The target is diadenosine tetraphosphate (Ap4A) hydrolase from Acinetobacter.

Target sequence: MNIVQDCPFCQDLDANLIYQNDFGRIVYDDNPVSKGHCLIIPHQHLTSFFDASEEDRKEFMVLLELARNEVKMVYQPDGFHIGFSDGEISQQRIDHLHIHLIPRYAHQPLILDDRWGMKVDRAMIA

Starting nanobody, numbered sequentially along the chain: EVQLVESGGGLVQAGGSLRLSCAASGSISNFNIRRWYRQAPGKQRELVASILATLVTEYVDSVKGRFTISRDNAENTLYLQMNSLKPEDTAVYYCWDYDVKNNDRTYWGQGTQVTVSS

The predicted pose of the binder on its target:
Amino acid sequence: MNIVQDCPFCQDLDANLIYQNDFGRIVYDDNPVSKGHCLIIPHQHLTSFFDASEEDRKEFMVLLELARNEVKMVYQPDGFHIGFSDGEISQQRIDHLHIHLIPRYAHQPLILDDRWGMKVDRAMIA
Amino acid sequence: EVQLVESGGGLVQAGGSLRLSCAASGSISNFNIRRWYRQAPGKQRELVASILATLVTEYVDSVKGRFTISRDNAENTLYLQMNSLKPEDTAVYYCWDYDVKNNDRTYWGQGTQVTVSS
């Protein structure tokens, strides 16, 4: 298993843990965009979803479905934004692969500068 | 304020069964993550079993097939059915509750002793 010692997701054992299996874990985000925002994180330090084996990608989808079902039960959102960064320019601060599951609620306004709000708000041209 | 009280521990012969209960005093959410932990003398506290709001369960490998976690939301009670007990299962068992909706509210019970004699 590929582990990077300075990587926070390689060493995050129990913080905000929802569920884990042999492949990876589901955690609530420490800095949530919305109530119920969680991360699906492989145990192995992968930098790209597309470097994962076919079997690992299937396991990623199993965890994603589990997380979505749990968050839907607990928070009853109206929908989700689901995504991950791929590639050097799109990655935030952590190069360990993680999928964001971000609940969205009909009565909550979107944050215009939120990088994980999947709606593209058009910039006003001065 | 939520208080968790474990019961059902005791002394049992190897191969026997016990059913632990964890009753909650006060208001408790049906959406909490619930767990059992255990701590043997001189060892770190370890996760034994977990159950989600969706009733998905997780177990440490050493208890798979022998222990069953369940929850009764109407009674605000968490259970651990322990079958085929081994001396290695001897520990203080702790009930744990994480209130995900109220952010970072965790509750621990005081523990119940389980002793499995050879």
């Amino acid at each position: 298993m590929n582990i990077v010692q300075d990587c926070p997701f390689c060493q995050d054992l129990d913080a905000n843990l929802i569920y884990q299996n042999d492949f990876g874990r589901i955690v609530y985000d420490d800095n949530p965009v919305s109530k119920g925002h969680c991360l699906i994180i492989p145990h192995q330090h992968l930098t790209s979803f597309f470097d994962a084996s076919e079997e690992d990608r299937k396991e990623f989808m199993v965890l994603l479905e589990l997380a979505r079902n749990e968050v839907k039960m607990v928070y009853q959102p109206d929908g989700f934004h689901i995504g991950f960064s791929d590639g050097e320019i799109s990655q935030q601060r952590i190069d360990h692969l993680h999928i964001h599951l971000i609940p969205r609620y009909a009565h909550q306004p979107l944050i215009l500068d939120d990088r994980w709000g999947m709606k593209v708000d058009r910039a006003m041209i001065a | 304020e939520v208080q968790l009280v474990e019961s059902g521990g005791g002394l049992v012969q190897a191969g026997g069964s016990l059913r632990l209960s964890c009753a909650a005093s006060g208001s408790i959410s049906n959406f909490n993550i619930r767990r059992w932990y255990r701590q043997a003398p001189g060892k770190q506290r370890e996760l034994v079993a977990s159950i989600l709001a969706t009733l998905v369960t997780e177990y440490v490998d050493s208890v798979k097939g022998r222990f069953t976690i369940s929850r009764d939301n109407a009674e605000n009670t968490l259970y651990l059915q322990m079958n085929s007990l081994k001396p290695e299962d001897t520990a203080v068992y702790y009930c744990w509750d994480y209130d995900v909706k109220n952010n970072d509210r965790t509750y621990w019970g005081q523990g119940t002793q389980v002793t499995v004699s050879s």

All structures and effects on binding are computed, and none has been measured experimentally.

## Design 1

With R35I, L52N and E58Q, predicted association with the target deteriorates sharply. In the parent, Arg35 (CDR1) hydrogen-bonds to the backbone of target Leu17. In CDR2, Leu52 rests against target Ile18, Tyr19 and Glu70, and Glu58 against Tyr19. The variant cannot be placed reliably. Losing a hydrogen-bond donor and making a hydrophobic contact polar could both contribute.

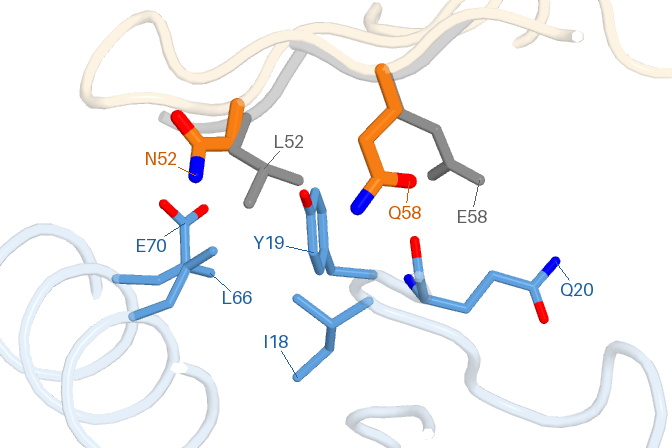
L52N and E58Q laid onto the parent's pose near target Ile18, Tyr19 and Glu70, with old side chains gray, new ones orange and target residues blue. In every panel, a dashed line is a polar contact in that particular model; the text counts only contacts that most of the models share.

## Design 2

Predicted binding after I33L, A53P and D104F is much weaker, with no dependable binding mode. In the parent, Ile33 (CDR1) meets target Ile18, the Ala53 backbone (CDR2) hydrogen-bonds to target Glu70, and Asp104 (CDR3) has no consistent partner. Proline lacks a backbone NH, making it a plausible but unproven cause.

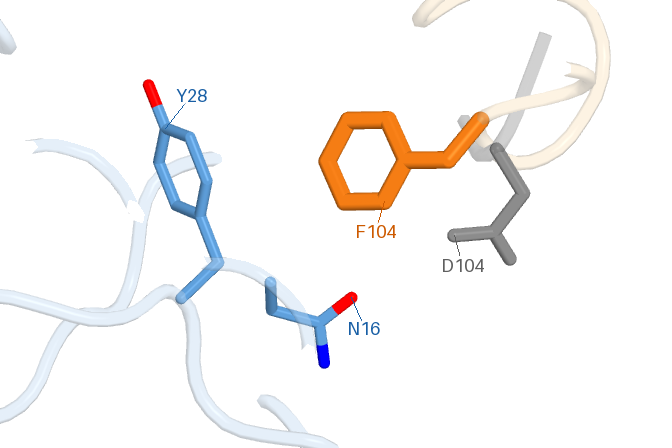
D104F laid onto the parent's pose, with target Asn16 and Tyr28.

## Design 3

The K101V variant is predicted to bind about as strongly as the parent and is not kept. Lys101 (CDR3) lies against target Val74 and hydrogen-bonds to its backbone, whereas valine only grazes Val74 and Tyr75. The lysine's bond appears dispensable, although new contacts from binder Arg35 and Glu58 may compensate.

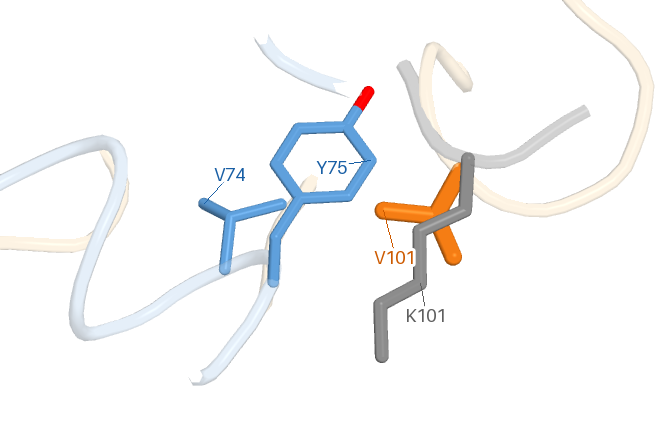
K101V beside target Val74 and Tyr75.

## Design 4

The modelled grip of the T54S, Y98L and V100F variant loosens greatly, and its placement is uncertain. The parent's Thr54 (CDR2) sits against target helix residues Asn69, Glu70 and Met73, bonding to Glu70 through both backbone and side chain. In CDR3, Tyr98 brushes target Tyr28, while Val100 contacts that ring and forms a backbone hydrogen bond to target Tyr75. Serine gives up a methyl group and phenylalanine adds bulk, and either might spoil the fit.

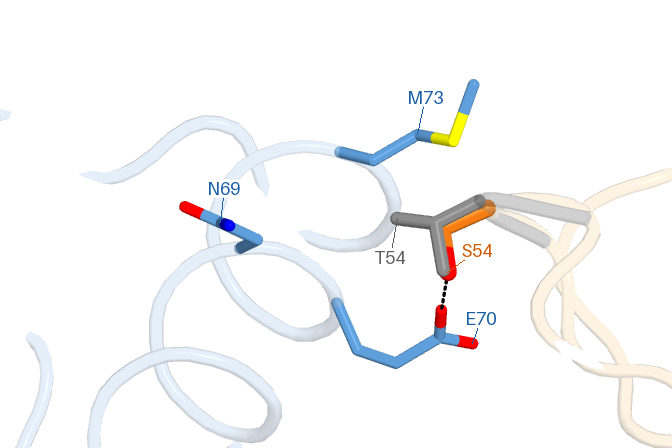
T54S with target Asn69, Glu70 and Met73.

## Design 5

With E58F, predicted association improves, and this design becomes the parent. Glu58 contacts only target Tyr19, whereas phenylalanine spreads across Leu17, Tyr19 and Gln20. A broad, uncharged ring probably covers this partly hydrophobic surface better than a carboxylate. The gain comes despite framework Asp61 now lying near the similarly charged target Asp22.

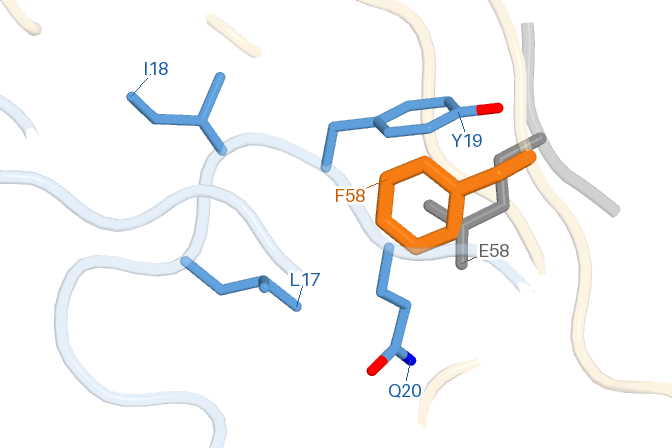
E58F with target Leu17, Tyr19 and Gln20.

## Design 6

Computed binding after I33L is about the same, and the parent is retained. Ile33 presses against target Ile18, while leucine only skims Leu17 and Ile18. New contacts from binder Ala53 to target Met73 and binder Val100 to target Tyr75 may offset this. The replacement is therefore unlikely to explain design 2 by itself.

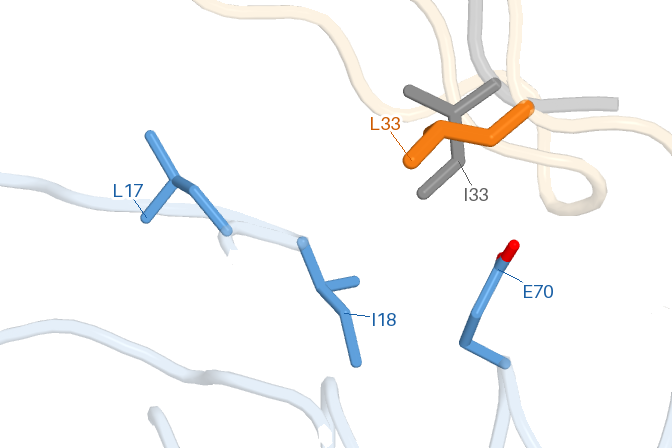
I33L near target Leu17 and Ile18.

## Design 7

The F31V, R35S and F58V variant is predicted to bind far less strongly than the parent and finds no reliable orientation. All the replacements shorten contacting side chains: Phe31 (CDR1) covers target Met73 and Val74, Arg35 bonds to and rests on target Leu17, and Phe58 spans the target's Leu17, Tyr19 and Gln20. Lost reach may be responsible, though the effects cannot be separated.

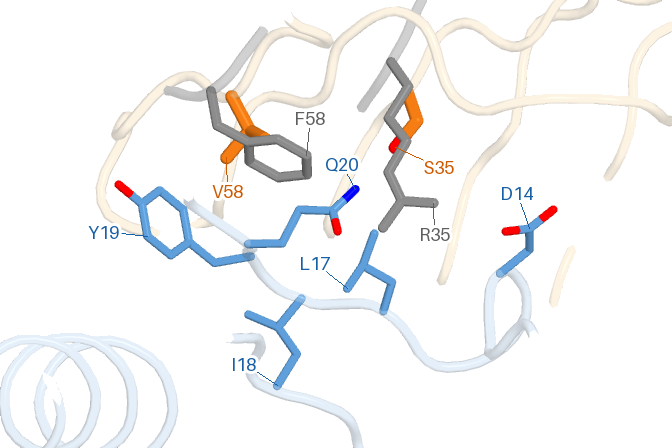
F58V and R35S with target Leu17, Tyr19 and Gln20.

## Design 8

The predicted grip of the F31L variant neither tightens nor loosens, so the parent stands. Leucine meets target Met73 and Val74 just as phenylalanine does, and binder Val100 adds a contact with target Tyr75. This nonpolar patch apparently does not require an aromatic partner.

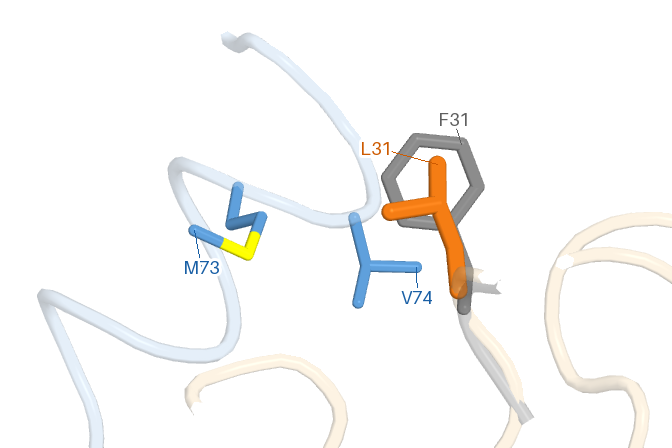
F31L against target Met73 and Val74.

## Design 9

With F31L, Y98R and V100Q, modelled association improves, and all are carried forward. Leu31 preserves the contacts with target Met73 and Val74. Where Tyr98 only brushes target Asn16, arginine lies against it and hydrogen-bonds to it and to the Ala15 backbone. Gln100 keeps valine's contact with target Tyr28 and backbone bond to Tyr75, adding hydrogen bonds to Tyr28 and Glu70 and contact with Val74. Binder Lys101 loses its bond to Val74.

Since F31L alone is neutral, the gain probably comes from one or both CDR3 replacements, whose long polar side chains reach previously unused partners.

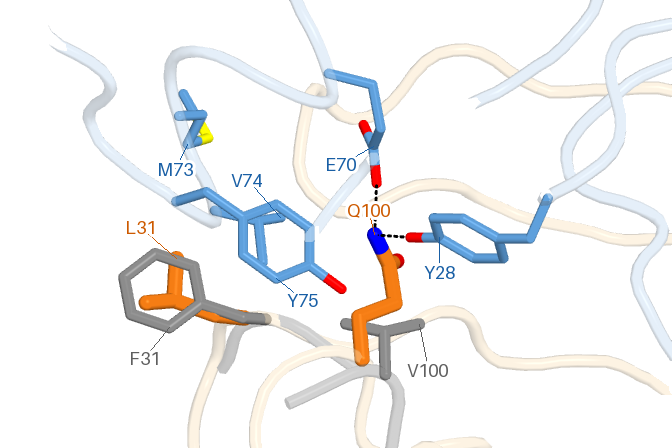
V100Q and F31L with target Tyr28, Glu70, Met73, Val74 and Tyr75.

## Design 10

Predicted binding after I33L, V56Y and F58G is essentially unchanged, and the parent is kept. Leu33 still meets target Ile18, and Tyr56 (CDR2), like valine, contacts target Tyr19 and Leu66. Glycine surrenders nearly all the contacts of Phe58. The salt bridge from framework Lys64 to target Asp22 also goes, as does the packing of binder Gln100 against target Tyr28. The contacts do not readily explain this tolerance, although the ring at 56 may compensate for the one removed.

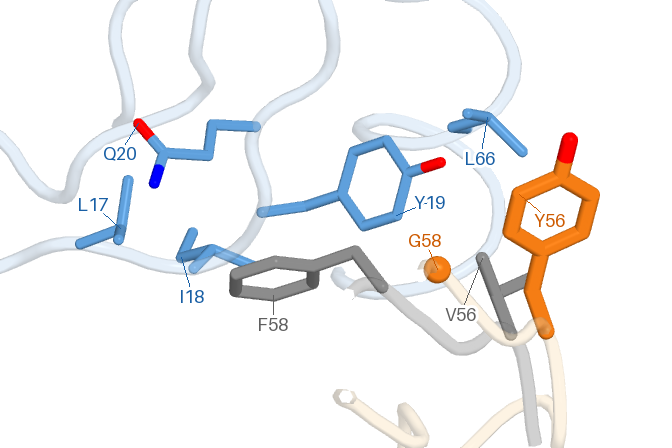
V56Y and F58G with target Leu17, Tyr19, Gln20 and Leu66.

## Design 11

The R35K variant is predicted to bind far less strongly than the parent. Lysine keeps the hydrogen bond to the target Leu17 backbone and adds one to that of Asp14, but the nanobody moves. Despite some new contacts, binder Leu31, Ile33 and Thr54 lose their packing against target Val74, Ile18 and Glu70, respectively. Charge alone is thus insufficient, and arginine's length and flat guanidinium group may help set the orientation.

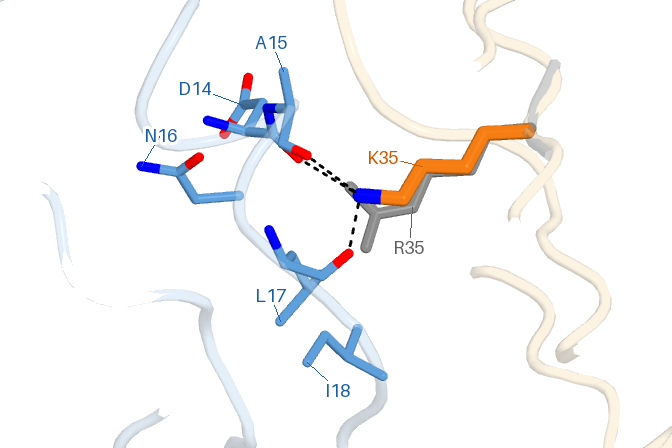
R35K with target Asp14 and Leu17, the parent laid onto the new pose.

## Design 12

The computed grip of the R35K, F58Y and R98K variant loosens greatly. Lys35 still bonds to the target Leu17 backbone. Tyr58 keeps target Tyr19 and Gln20 but trades Leu17 for Asn21, and Lys98 retains only the hydrogen bond to target Asn16. The nanobody shifts and loses the same packing as in design 11, despite a new salt bridge from binder Arg34 to target Glu70. R35K alone could account for the decline.

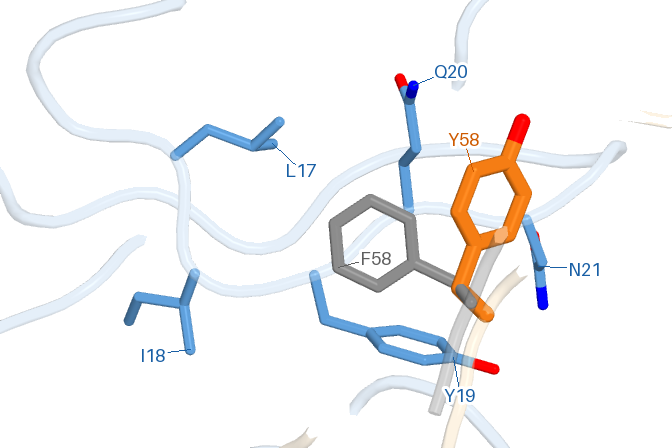
F58Y with target Leu17, Tyr19, Gln20 and Asn21.

## Design 13

With L52F, predicted association deteriorates sharply. Phenylalanine keeps leucine's contacts with target Tyr19 and Glu70 but not Ile18. Binder Phe58 also leaves target Leu17, and the salt bridge from binder Lys64 to target Asp22 breaks. The rigid ring probably fits poorly between the target's strand and helix, where the smaller, branched leucine is accommodated.

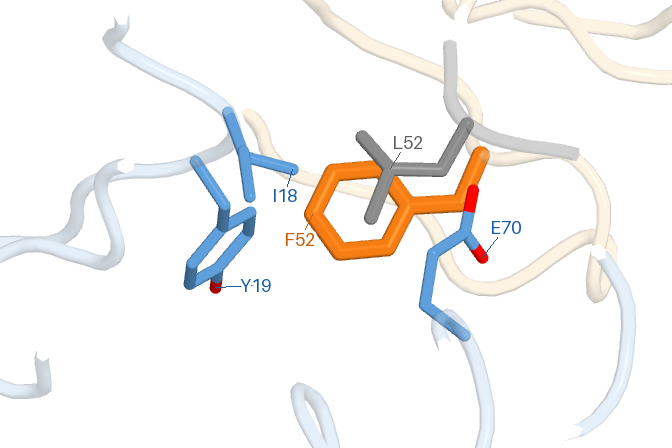
L52F with target Ile18, Tyr19 and Glu70.

## Design 14

Modelled binding after V56M, F58T and Q100F is much weaker. Met56 preserves the contacts with target Tyr19 and Leu66, but Thr58 reaches only Tyr19. Phe100 lies against target Asn16 and Tyr28, without glutamine's hydrogen bonds to Tyr28, Glu70 and Tyr75. Binder Lys101 regains its bond to target Val74, while Lys64 loses its salt bridge. Because design 10 tolerates a truncated residue 58, position 100 is the likelier cause, though it is not isolated.

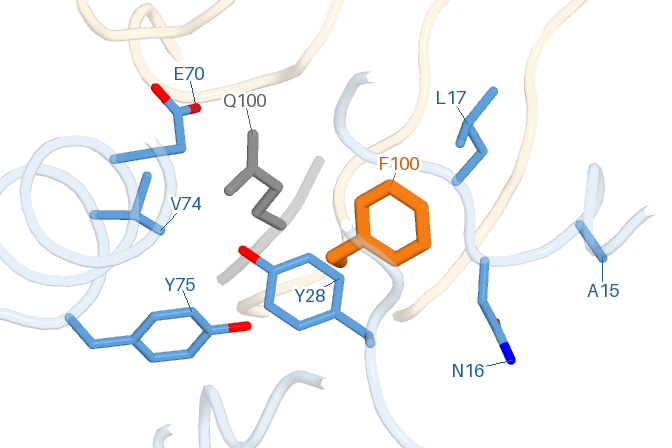
Q100F with target Asn16, Tyr28, Glu70 and Tyr75.

## Design 15

The A53I, T57Y and Q100V variant is predicted to bind far less strongly than the parent. Ile53 keeps its backbone bond to target Glu70 and adds contacts with Glu70, Met73 and Val74. Tyr57 (CDR2), like threonine, only grazes target Tyr19. Val100 touches target Val74 and Tyr75 but lacks glutamine's hydrogen bonds. The nanobody shifts, losing the same packing as in design 11. Earlier parents carry Val100 without this displacement, so bulk at 53 may contribute.

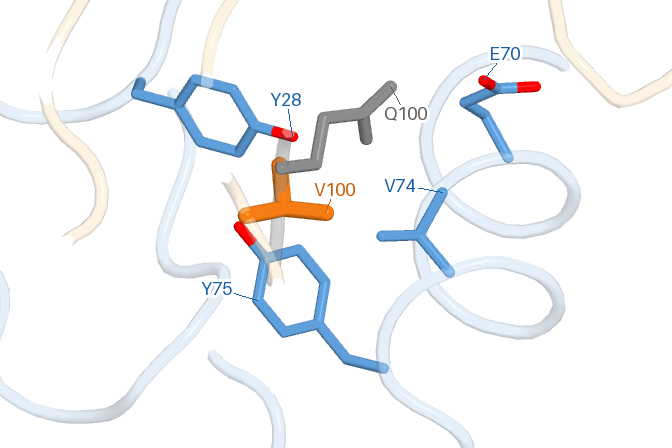
Q100V with target Tyr28, Glu70, Val74 and Tyr75.

## Design 16

The predicted grip of the A53P, T54K and F58W variant loosens greatly, leaving no trustworthy binding mode. In the parent, Ala53 and Thr54 hydrogen-bond to target Glu70, and Phe58 covers target Leu17, Tyr19 and Gln20. Proline removes a backbone donor, lysine removes threonine's hydroxyl, and tryptophan enlarges the ring. Disrupted bonding to Glu70 is a plausible explanation, but no replacement is tested alone.

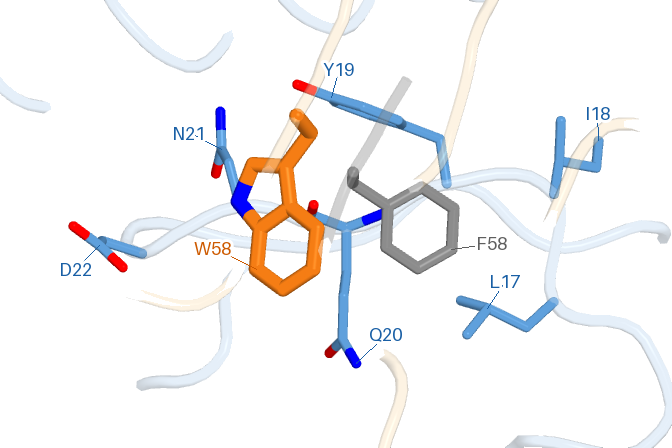
F58W with target Leu17, Tyr19, Gln20 and neighbouring residues.

## Final design

Design 9 is the best overall, carrying F31L, E58F, Y98R and V100Q. It is predicted to bind far more strongly than the starting nanobody, through a confidently modelled interface.

Final sequence: EVQLVESGGGLVQAGGSLRLSCAASGSISNLNIRRWYRQAPGKQRELVASILATLVTFYVDSVKGRFTISRDNAENTLYLQMNSLKPEDTAVYYCWDRDQKNNDRTYWGQGTQVTVSS

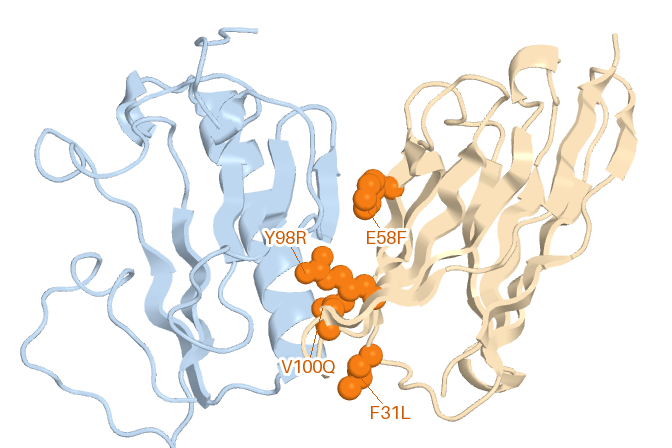
The final complex, with the target pale blue, the binder pale orange and side chains that differ from the start as orange spheres.

The predictions favor hydrophobic coverage combined with well-placed hydrogen bonds. Target Met73 and Val74 accept leucine or phenylalanine at binder position 31, and target Ile18 accepts isoleucine or leucine at 33. Leu52 suits the space beside target Ile18, Tyr19 and Glu70. Phenylalanine outperforms glutamate at 58, near target Tyr19, although a variant with tyrosine at 56 does without it.

The favored polar contacts run from binder Arg35 to the target Leu17 backbone, from Ala53 and Thr54 to target Glu70, from Arg98 to target Ala15 and Asn16, and from Gln100 to target Tyr28, Glu70 and Tyr75. Support for the last two positions is joint, and the lysine at 101 appears optional.

The clearest replacements to avoid are R35K and L52F, each strongly disfavored alone. Proline or bulk at 53, changes to Thr54 and phenylalanine at 100 are also suspect, but appear only in combinations. New contacts are not favored when they come with a shift that loosens the packing of binder residues 31, 33 and 54.